What greets a binder at this site on D-alanyl-D-alanine dipeptidase, a bacterial enzyme? Most distinctively, an arginine: a long, positively charged side chain on a helix, with leucines close by. Both the complexes and the binding outcomes here are computed from models; nothing has been measured.

Target sequence: MSDTTELVDLAVIFPDLEIELKYACADNITGKAIYQQARCLLHKDAITALAKSISIAQLSGLQLVIYDAYRPQQAQAMLWQACPDPQYVVDVTVGSNHSRGTAIDLTLRDEHGNILDMGAGFDEMHERSHAYHPSVPPAAQRNRLLLNAIMTGGGFVGISSEWWHFELPQAASYPLLADQFSCFISPGTQHVS

Starting binder, a minibinder of 89 residues: MSRRERRRIVNELIEVAMDRDFSRFEELYREQMEEASESGDEQFSEVLVAVLLVIAKRFLDDEEAEEAVEEIAQDERYREIAEEYRRRR

Computed backbone of the complex, before any changes:
């Protein structure tokens, strides 16, 4: 039970938070849903920080849209198989901070209902997804900096490789967690495992 | 201050920094920090500090960034975020 006492369900704690888990539907790098009985979970130590980032966004008429949070290690393995490039996906032997419950992927929606243009899509395996890539158009660079300021204001820290990804300070110091919800098993993966 | 005006100010700070006009950035930042302090708008002060840290990481060399971080660290409210910035290299 120690694994579940560290994670909090964001839909329960923040009932107005917009949650659109990309790995619970086909809109991701694998082309198919990975999470079977998905929950949007995050380490309890991040809750105060996330509440603050939500409030900061609202000061500017913006809303957070969560694309991913806690990610089972099984799901990380499936992402690695789909894109076995450590430049873009963390190998399970290293361990993703998502699987520690200490990382969150998100974007912003404005008061008109539009997702802000970030210059590259979520989980786009391309150098334009690097937070500060010089070829990103100025409007998208501004939007990425705005997201970073909102999340930094809450106490999160961004990373250089992915504009959407933010972590608790010292995120990697937390343990990798046993899988907290199930993923779909592909026929080929089932035979191999 | 309205949500629209706060967003305009943050956007302007970011745009000035993207133009690499750091003299204008510093001027605007100091004006807005002073105004937020006088009006007791602590949440907006935190947003402004976060903008400065993000801009420092993106645009400033190590010496300039350290000067900005050290100034921020003098305020107890922001010392933790400033120290985390230093650890990230």
């Amino acid at each position: 039970m120690s694994d579940t006492t560290e994670l909090v369900d964001l839909a329960v704690i923040f009932p107005d938070l917009e949650i659109e888990l990309k790995y619970a539907c086909a809109d991701n790098i694998t082309g198919k849903a990975i999470y079977q009985q998905a929950r949007c979970l995050l380490h309890k130590d991040a809750i105060t920080a996330l509440a603050k980032s939500i409030s900061i966004a609202q000061l500017s008429g913006l809303q957070l849209v969560i694309y991913d949070a806690y990610r089972p290690q099984q799901a990380q393995a499936m992402l690695w198989q789909a894109c076995p490039d450590p430049q873009y996906v963390v190998d399970v032997t290293v361990g993703s901070n998502h699987s520690r419950g200490t990382a969150i992927d998100l974007t912003l929606r404005d008061e008109h209902g539009n997702i802000l243009d970030m210059g590259a899509g979520f989980d786009e395996m391309h150098e334009r997804s690097h937070a500060y890539h010089p070829s990103v158009p100025p409007a998208a660079q501004r939007n990425r900096l705005l997201l970073n300021a909102i999340m930094t204001g809450g106490g999160f820290v961004g990373i250089s490789s992915e504009w959407w990804h933010f972590e608790l300070p010292q995120a990697a110091s937390y343990p990798l967690l046993a899988d907290q919800f199930s993923c779909f098993i592909s026929p080929g993966t089932q035979h191999v495992s | 201050m309205s949500r629209r005006e706060r967003r305009r100010i943050v956007n302007e700070l970011i745009e000035v920094a993207m133009d690499r006009d750091f003299s204008r950035f510093e001027e605007l930042y100091r004006e807005q920090m002073e105004e937020a302090s006088e009006s007791g708008d602590e949440q907006f002060s935190e947003v402004l500090v976060a903008v400065l840290l993000v801009i420092a990481k993106r645009f400033l060399d190590d010496e300039e960034a350290e000067e900005a971080v050290e100034e921020i660290a003098q305020d107890e409210r922001y010392r933790e975020i400033a120290e985390e910035y230093r650890r990230r290299r």

That arginine is the target's Arg142. In the starting model, the binder's helix 1 meets it with Asn11, Ile14, Glu15 and Met18, and Glu15 forms a salt bridge with it. Helix 3 runs along another stretch, where Glu46 pairs with the target's Lys52, Val47 meets Ile56 and Ala50 sits against Ala149 and Thr152. Helix 5 adds contacts at the edge. This design is the first incumbent, the design each candidate must beat.

### Candidate 1: I14V

What happens when Ile14, on helix 1 of the binder, becomes valine, which is one carbon smaller?

Result: predicted binding is weaker, and the incumbent stays. Ile14 rests against the target's Arg142, Leu145 and Leu146; Val14 keeps the first two but loses Leu146. The binder's Met18 also loses Leu145. The shorter side chain probably fills this nonpolar patch less well.

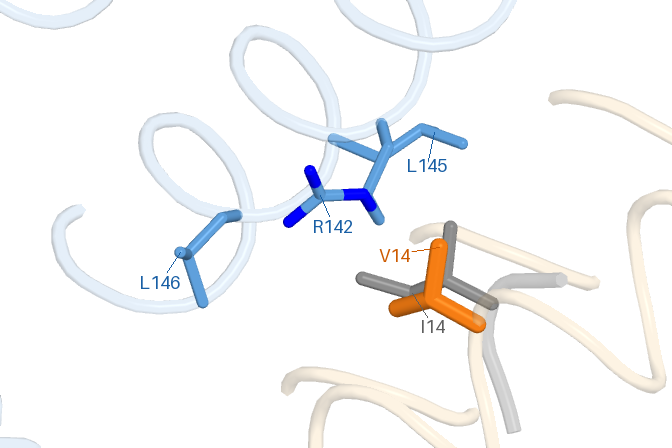
Close-up of I14V with the target's Arg142, Leu145 and Leu146; the old side chain is gray, the new one orange and the target's residues blue. The close-ups each come from a single predicted structure, whose polar contacts are dashed; the text follows the consensus of the predictions, so the two can differ.

### Candidate 2: M18R

Can Met18, one helical turn further along helix 1, be exchanged for a charged arginine?

Result: there is a large predicted loss, so the incumbent stays. Met18 lies against the target's Pro138, Gln141, Arg142 and Leu145. With Arg18 the model finds no placement it can trust, so no new contacts can be read. A likely reason is repulsion, since the edit sets a positive charge near Arg142.

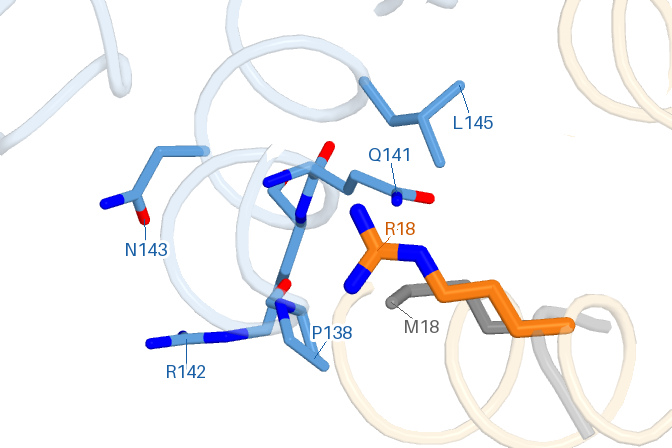
Close-up of M18R, laid onto the earlier design's pose, with the target's Pro138, Gln141, Arg142, Asn143 and Leu145.

### Candidate 3: F59A/R87K

Do two edits matter at the fringe, with Phe59 on helix 3 cut back to alanine and Arg87 on helix 5 changed to lysine?

Result: predicted binding is much weaker, and neither edit is kept. Phe59 only grazes the target's Leu145 and Arg87 only grazes Gln170, while the candidate has no reliable pose. Such light contacts don't explain so large a loss. Lysine keeps arginine's positive charge, so the loss of the aromatic ring may matter more, but the pair is not separated.

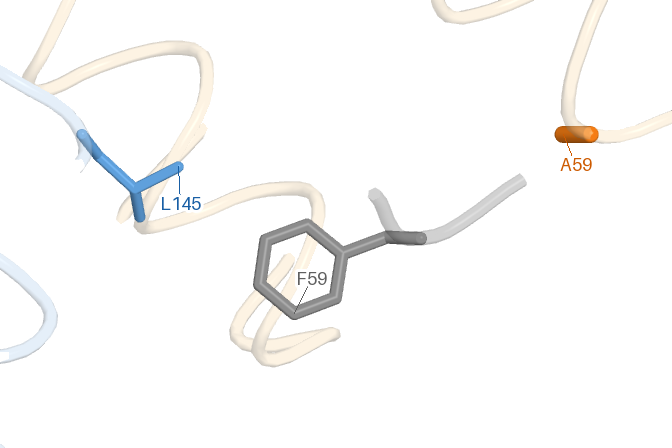
Close-up of F59A, laid onto the earlier design's pose, with the target's Leu145.

### Candidate 4: R4Y

Does it matter if Arg4, near the start of helix 1, gives up its charge for tyrosine's aromatic ring?

Result: predicted binding is about level, and the incumbent stays. Neither Arg4 nor Tyr4 holds a steady contact with the target in these models, which fits the lack of change.

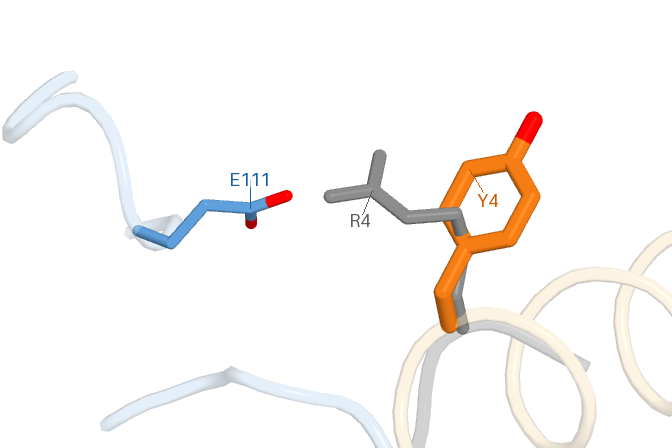
Close-up of R4Y with the target's Glu111.

### Candidate 5: N11L/I81M

What if polar Asn11 on helix 1 becomes leucine while Ile81 on helix 5 becomes the more flexible methionine?

Result: predicted binding is stronger, and both edits carry forward in a new incumbent. The contacts don't clearly say why. Asn11 sits against the target's Arg142, whereas Leu11 only skims Leu146; Ile81 sits against Thr152, whereas Met81 lightly meets Gly153. Elsewhere, the binder's Val54 gains Ala149. The credit belongs to the pair.

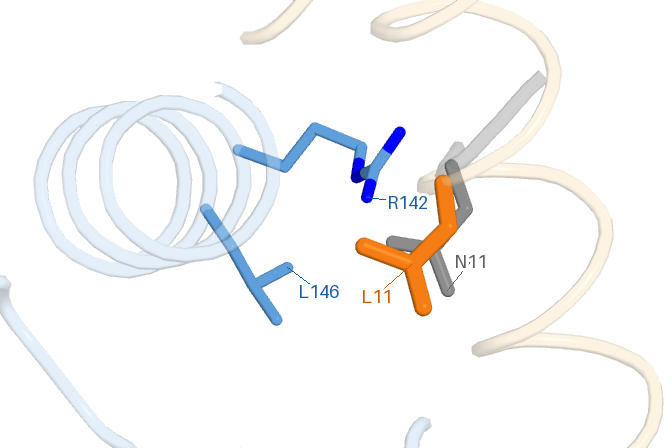
Close-up of N11L with the target's Arg142 and Leu146.

### Candidate 6: L11W/V54F

Would larger aromatic side chains help, with tryptophan at the new Leu11 on helix 1 and phenylalanine at Val54 on helix 3?

Result: a large predicted loss follows, and the incumbent stays. Leu11 has only a light touch on the target's Leu146, but Val54 nestles against Asn148 and Ala149. The candidate yields no dependable pose. Added bulk may not fit in one or both places; the trial can't say which.

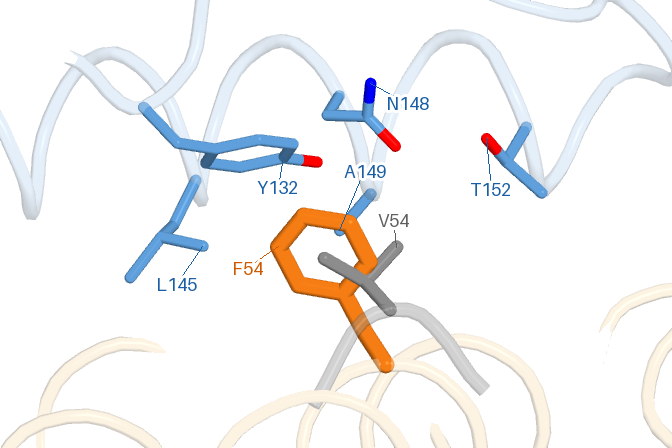
Close-up of V54F with the target's Tyr132, Leu145, Asn148, Ala149 and Thr152.

### Candidate 7: M18Y

Helix 1's Met18 returns: can tyrosine, uncharged but aromatic, take its place?

Result: predicted binding is again much weaker, and the incumbent stays. Met18 touches the target's Pro138, Gln141, Arg142 and Leu145, and Tyr18 leaves no pose to rely on. Charge can't be the reason this time; the bulky, rigid ring may simply fit less well than methionine's slim, flexible chain.

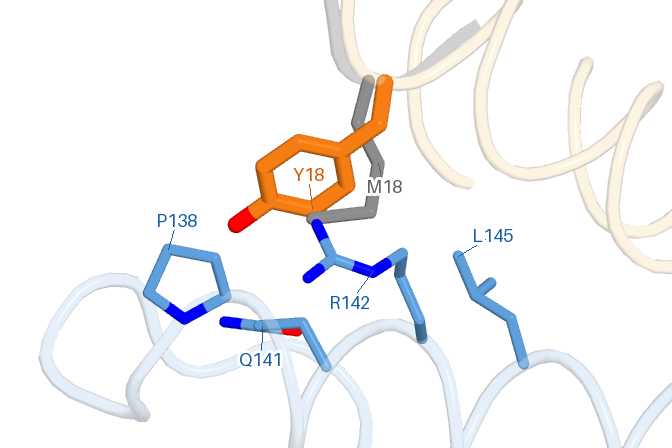
Close-up of M18Y with the target's Pro138, Gln141, Arg142 and Leu145.

### Candidate 8: R4L/V47P

What follows when Arg4 on helix 1 becomes leucine and Val47, within helix 3, becomes proline?

Result: predicted binding is weaker, and the incumbent keeps its place. In the incumbent's model, Arg4 forms a salt bridge with the target's Glu111; Leu4 merely brushes it. Pro47 still meets Ile56 as Val47 does, but the binder's Gln43 loses its hydrogen bond to Ser55. Proline fits poorly inside helices, so it may contribute alongside the lost charge pair.

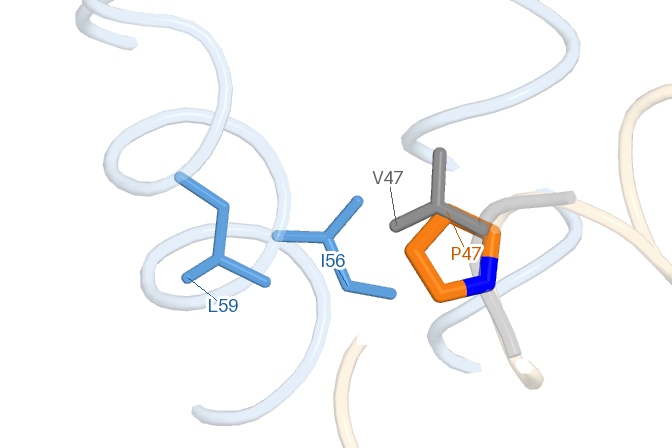
Close-up of V47P with the target's Ile56 and Leu59.

### Candidate 9: E46Y/A50D

On helix 3, can Glu46 give way to tyrosine while small Ala50 takes on aspartate's negative charge?

Result: there is a large predicted loss, and the incumbent remains. Glu46 has a salt bridge with the target's Lys52, and Ala50 sits against Ala149 and Thr152. No trustworthy pose replaces these contacts. Tyrosine can't supply the lost charge, and aspartate brings charge to a tight spot; either could be to blame.

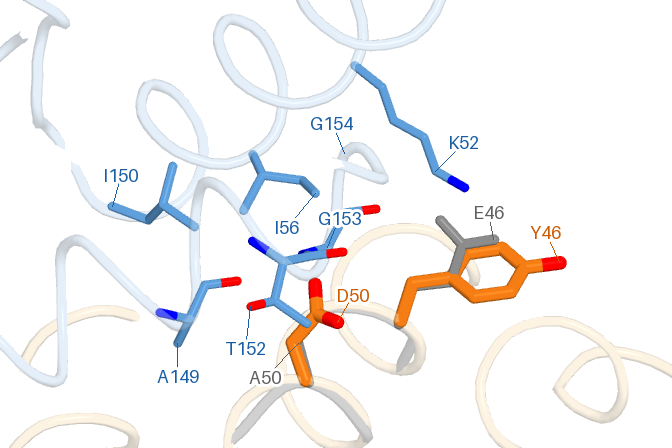
Close-up of A50D and E46Y, laid onto the earlier design's pose, with the target's Lys52, Ile56, Ala149, Ile150, Thr152, Gly153 and Gly154.

### Candidate 10: R7N/F59W

What if Arg7 on helix 1 shrinks to uncharged asparagine, and Phe59 on helix 3 grows to tryptophan?

Result: predicted binding is much weaker, so neither edit is kept. Arg7 lies along the target's Ser60 and Leu62 and pairs with Glu111, while Phe59 has only slight contact with Leu145. The candidate's pose is unreliable. Losing Arg7's charge is a plausible cause, though the edit at Phe59 can't be ruled out.

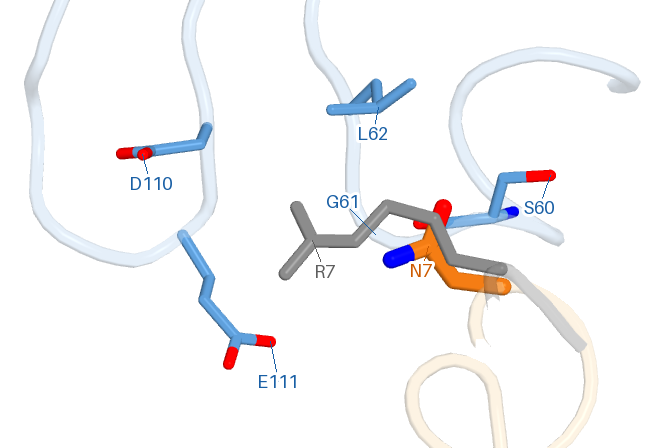
Close-up of R7N with the target's Ser60, Gly61, Leu62, Asp110 and Glu111.

### Candidate 11: Q43L

Gln43 on helix 3 is polar. Is nonpolar leucine a good exchange?

Result: predicted binding is much stronger, and Q43L joins the incumbent. Gln43 has a hydrogen bond to the target's Ser55 and a contact with Leu59. Leu43 gives up the bond but covers Lys52, Ser55, Ile56 and Leu59. The binder's Arg58 and Phe59 also gain Leu145, while Arg3 loses Gln58. The broader nonpolar contact probably outweighs one hydrogen bond.

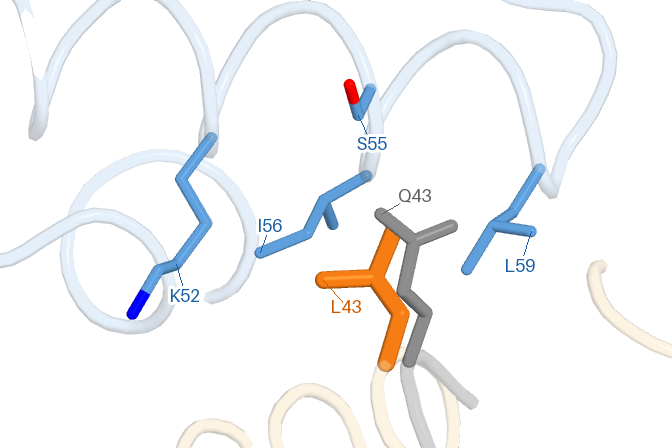
Close-up of Q43L with the target's Lys52, Ser55, Ile56 and Leu59.

### Candidate 12: E46D/V47L

Two neighbors on helix 3 change by one carbon each: Glu46 shortens to aspartate and Val47 lengthens to leucine. Does that help?

Result: a predicted gain, and both edits enter the incumbent. Asp46 keeps the salt bridge with the target's Lys52 and now lies against it too. Val47 reaches only Ile56, whereas Leu47 also reaches Ala149 and Ile150. Arg3 and Arg7 gain hydrogen bonds to the backbone of Gln58 and Gly61, though Leu43 loses Ser55 and Ile56. Leucine's extra reach may help, but the edits share the credit.

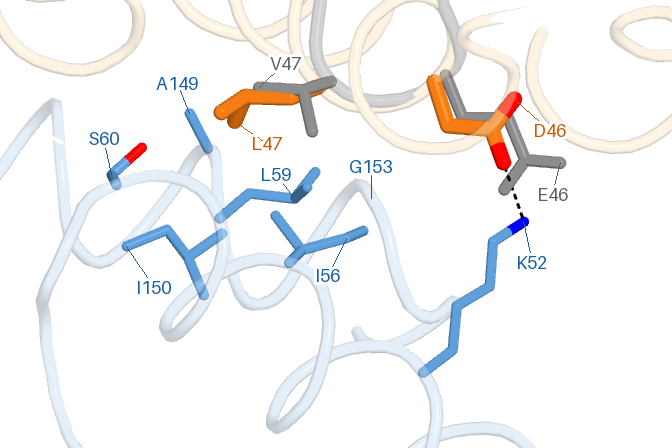
Close-up of V47L and E46D with the target's Lys52, Ile56, Leu59, Ser60, Ala149, Ile150 and Gly153.

### Candidate 13: M81V

Does Met81 on helix 5 need its length, or will compact valine do?

Result: predicted binding hardly moves, and the incumbent stays. Met81 rests on the target's Thr152, and Val81 has no steady contact. Meanwhile the binder's Val54 picks up Thr152 and Arg88 picks up Pro169, which may offset the loss.

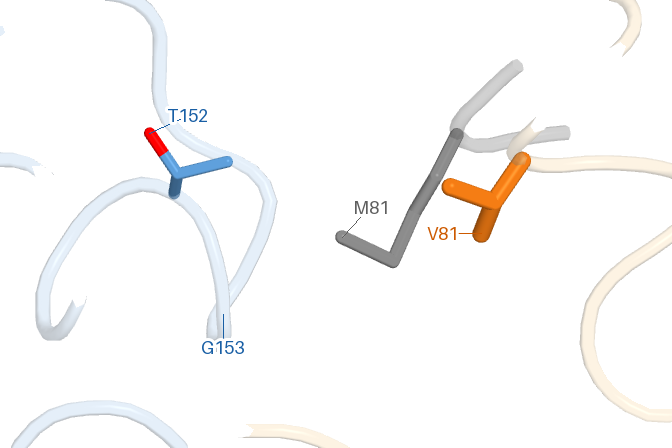
Close-up of M81V with the target's Thr152 and Gly153.

### Candidate 14: L43R/K57R

Can Leu43 on helix 3 become a long, charged arginine, while Lys57 on the same helix also becomes arginine?

Result: predicted binding is essentially unchanged, so the incumbent stays. Leu43 sits against the target's Lys52; Arg43 lies along Ser55 and Leu59 instead. Lys57's faint contacts with Tyr132 and Gly158 vanish, and Asp46 loses its salt bridge with Lys52. Arginine's long carbon chain may make up for some of what is lost.

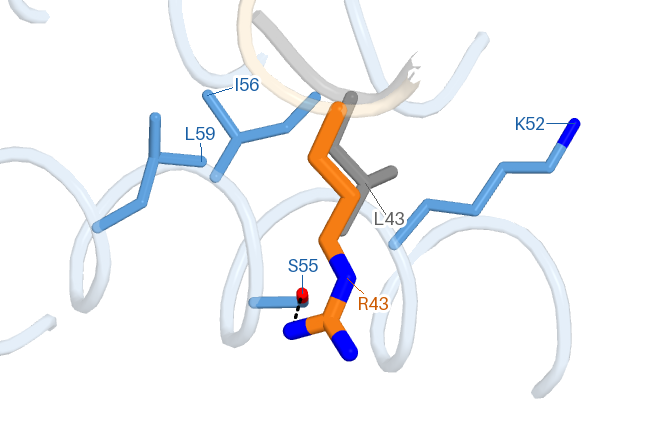
Close-up of L43R with the target's Lys52, Ser55, Ile56 and Leu59.

### Candidate 15: A50G/E84A

What if two side chains are trimmed, Ala50 on helix 3 to glycine and Glu84 on helix 5 to alanine?

Result: predicted binding is roughly equal, and the incumbent stands. Ala50's contacts with the target's Ala149 and Thr152 fade to light touches with Gly50, while Ala84 still meets Pro169 as Glu84 does. Small gains by Val51 and Leu53 may balance the trimming.

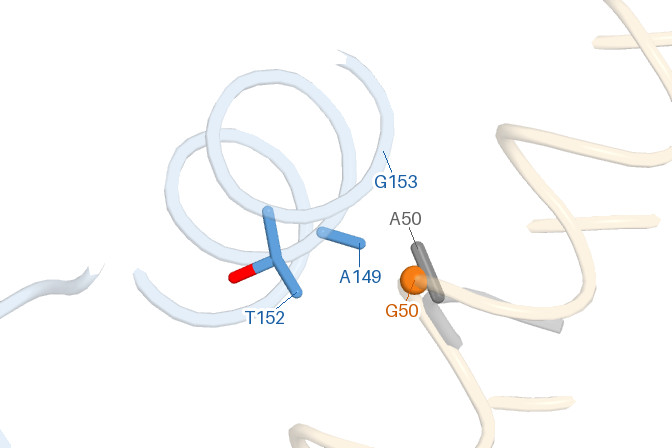
Close-up of A50G with the target's Ala149, Thr152 and Gly153.

### Where does the incumbent end up?

The best design carries N11L, Q43L, E46D, V47L and I81M, and its predicted binding is much stronger than the starting design's.

Final binder sequence: MSRRERRRIVLELIEVAMDRDFSRFEELYREQMEEASESGDELFSDLLVAVLLVIAKRFLDDEEAEEAVEEIAQDERYREMAEEYRRRR

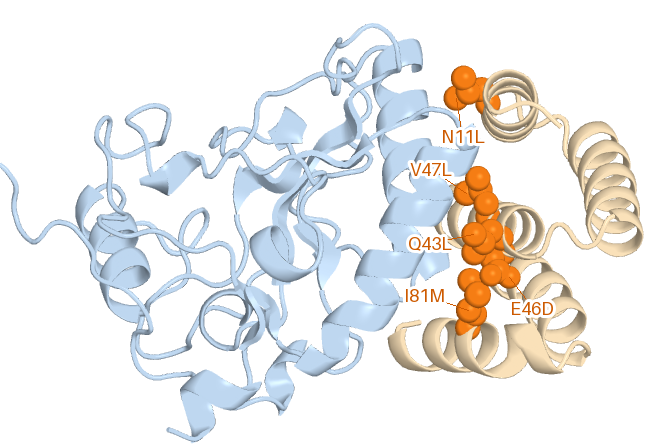
The whole final complex, target pale blue and binder pale orange, with the side chains that differ from the start as orange spheres.

### What does this target want from a binder?

Around the target's Arg142 and Leu145, the predictions favor slim, uncharged, nonpolar side chains on helix 1. Isoleucine beats valine at position 14, and methionine beats both arginine and tyrosine at 18. Glu15 pairs with Arg142 throughout but is never tested.

Along helix 3, they favor leucine over glutamine at 43, although arginine there, tried with K57R, does about as well as leucine. Leucine at 47 looks useful and proline doubtful, each judged alongside another edit. A negative charge at 46 suits Lys52; tyrosine there fails only in company with A50D. Position 50 seems to want something small: glycine, paired with E84A, is tolerated, while aspartate belongs to a failing pair.

Near Glu111, Arg7 looks worth keeping, but its only test is shared with F59W. Arg4 is less clear, since tyrosine matches it in the starting design. Phe59 is best left alone, as both pairs that alter it fare badly, and so are Leu11 and Val54 where large aromatics are concerned. Position 81 is forgiving, with valine about equal to methionine. Above all, the predictions favor close nonpolar contact with charges matched to the target's, and warn against bulk or charge forced into tight places.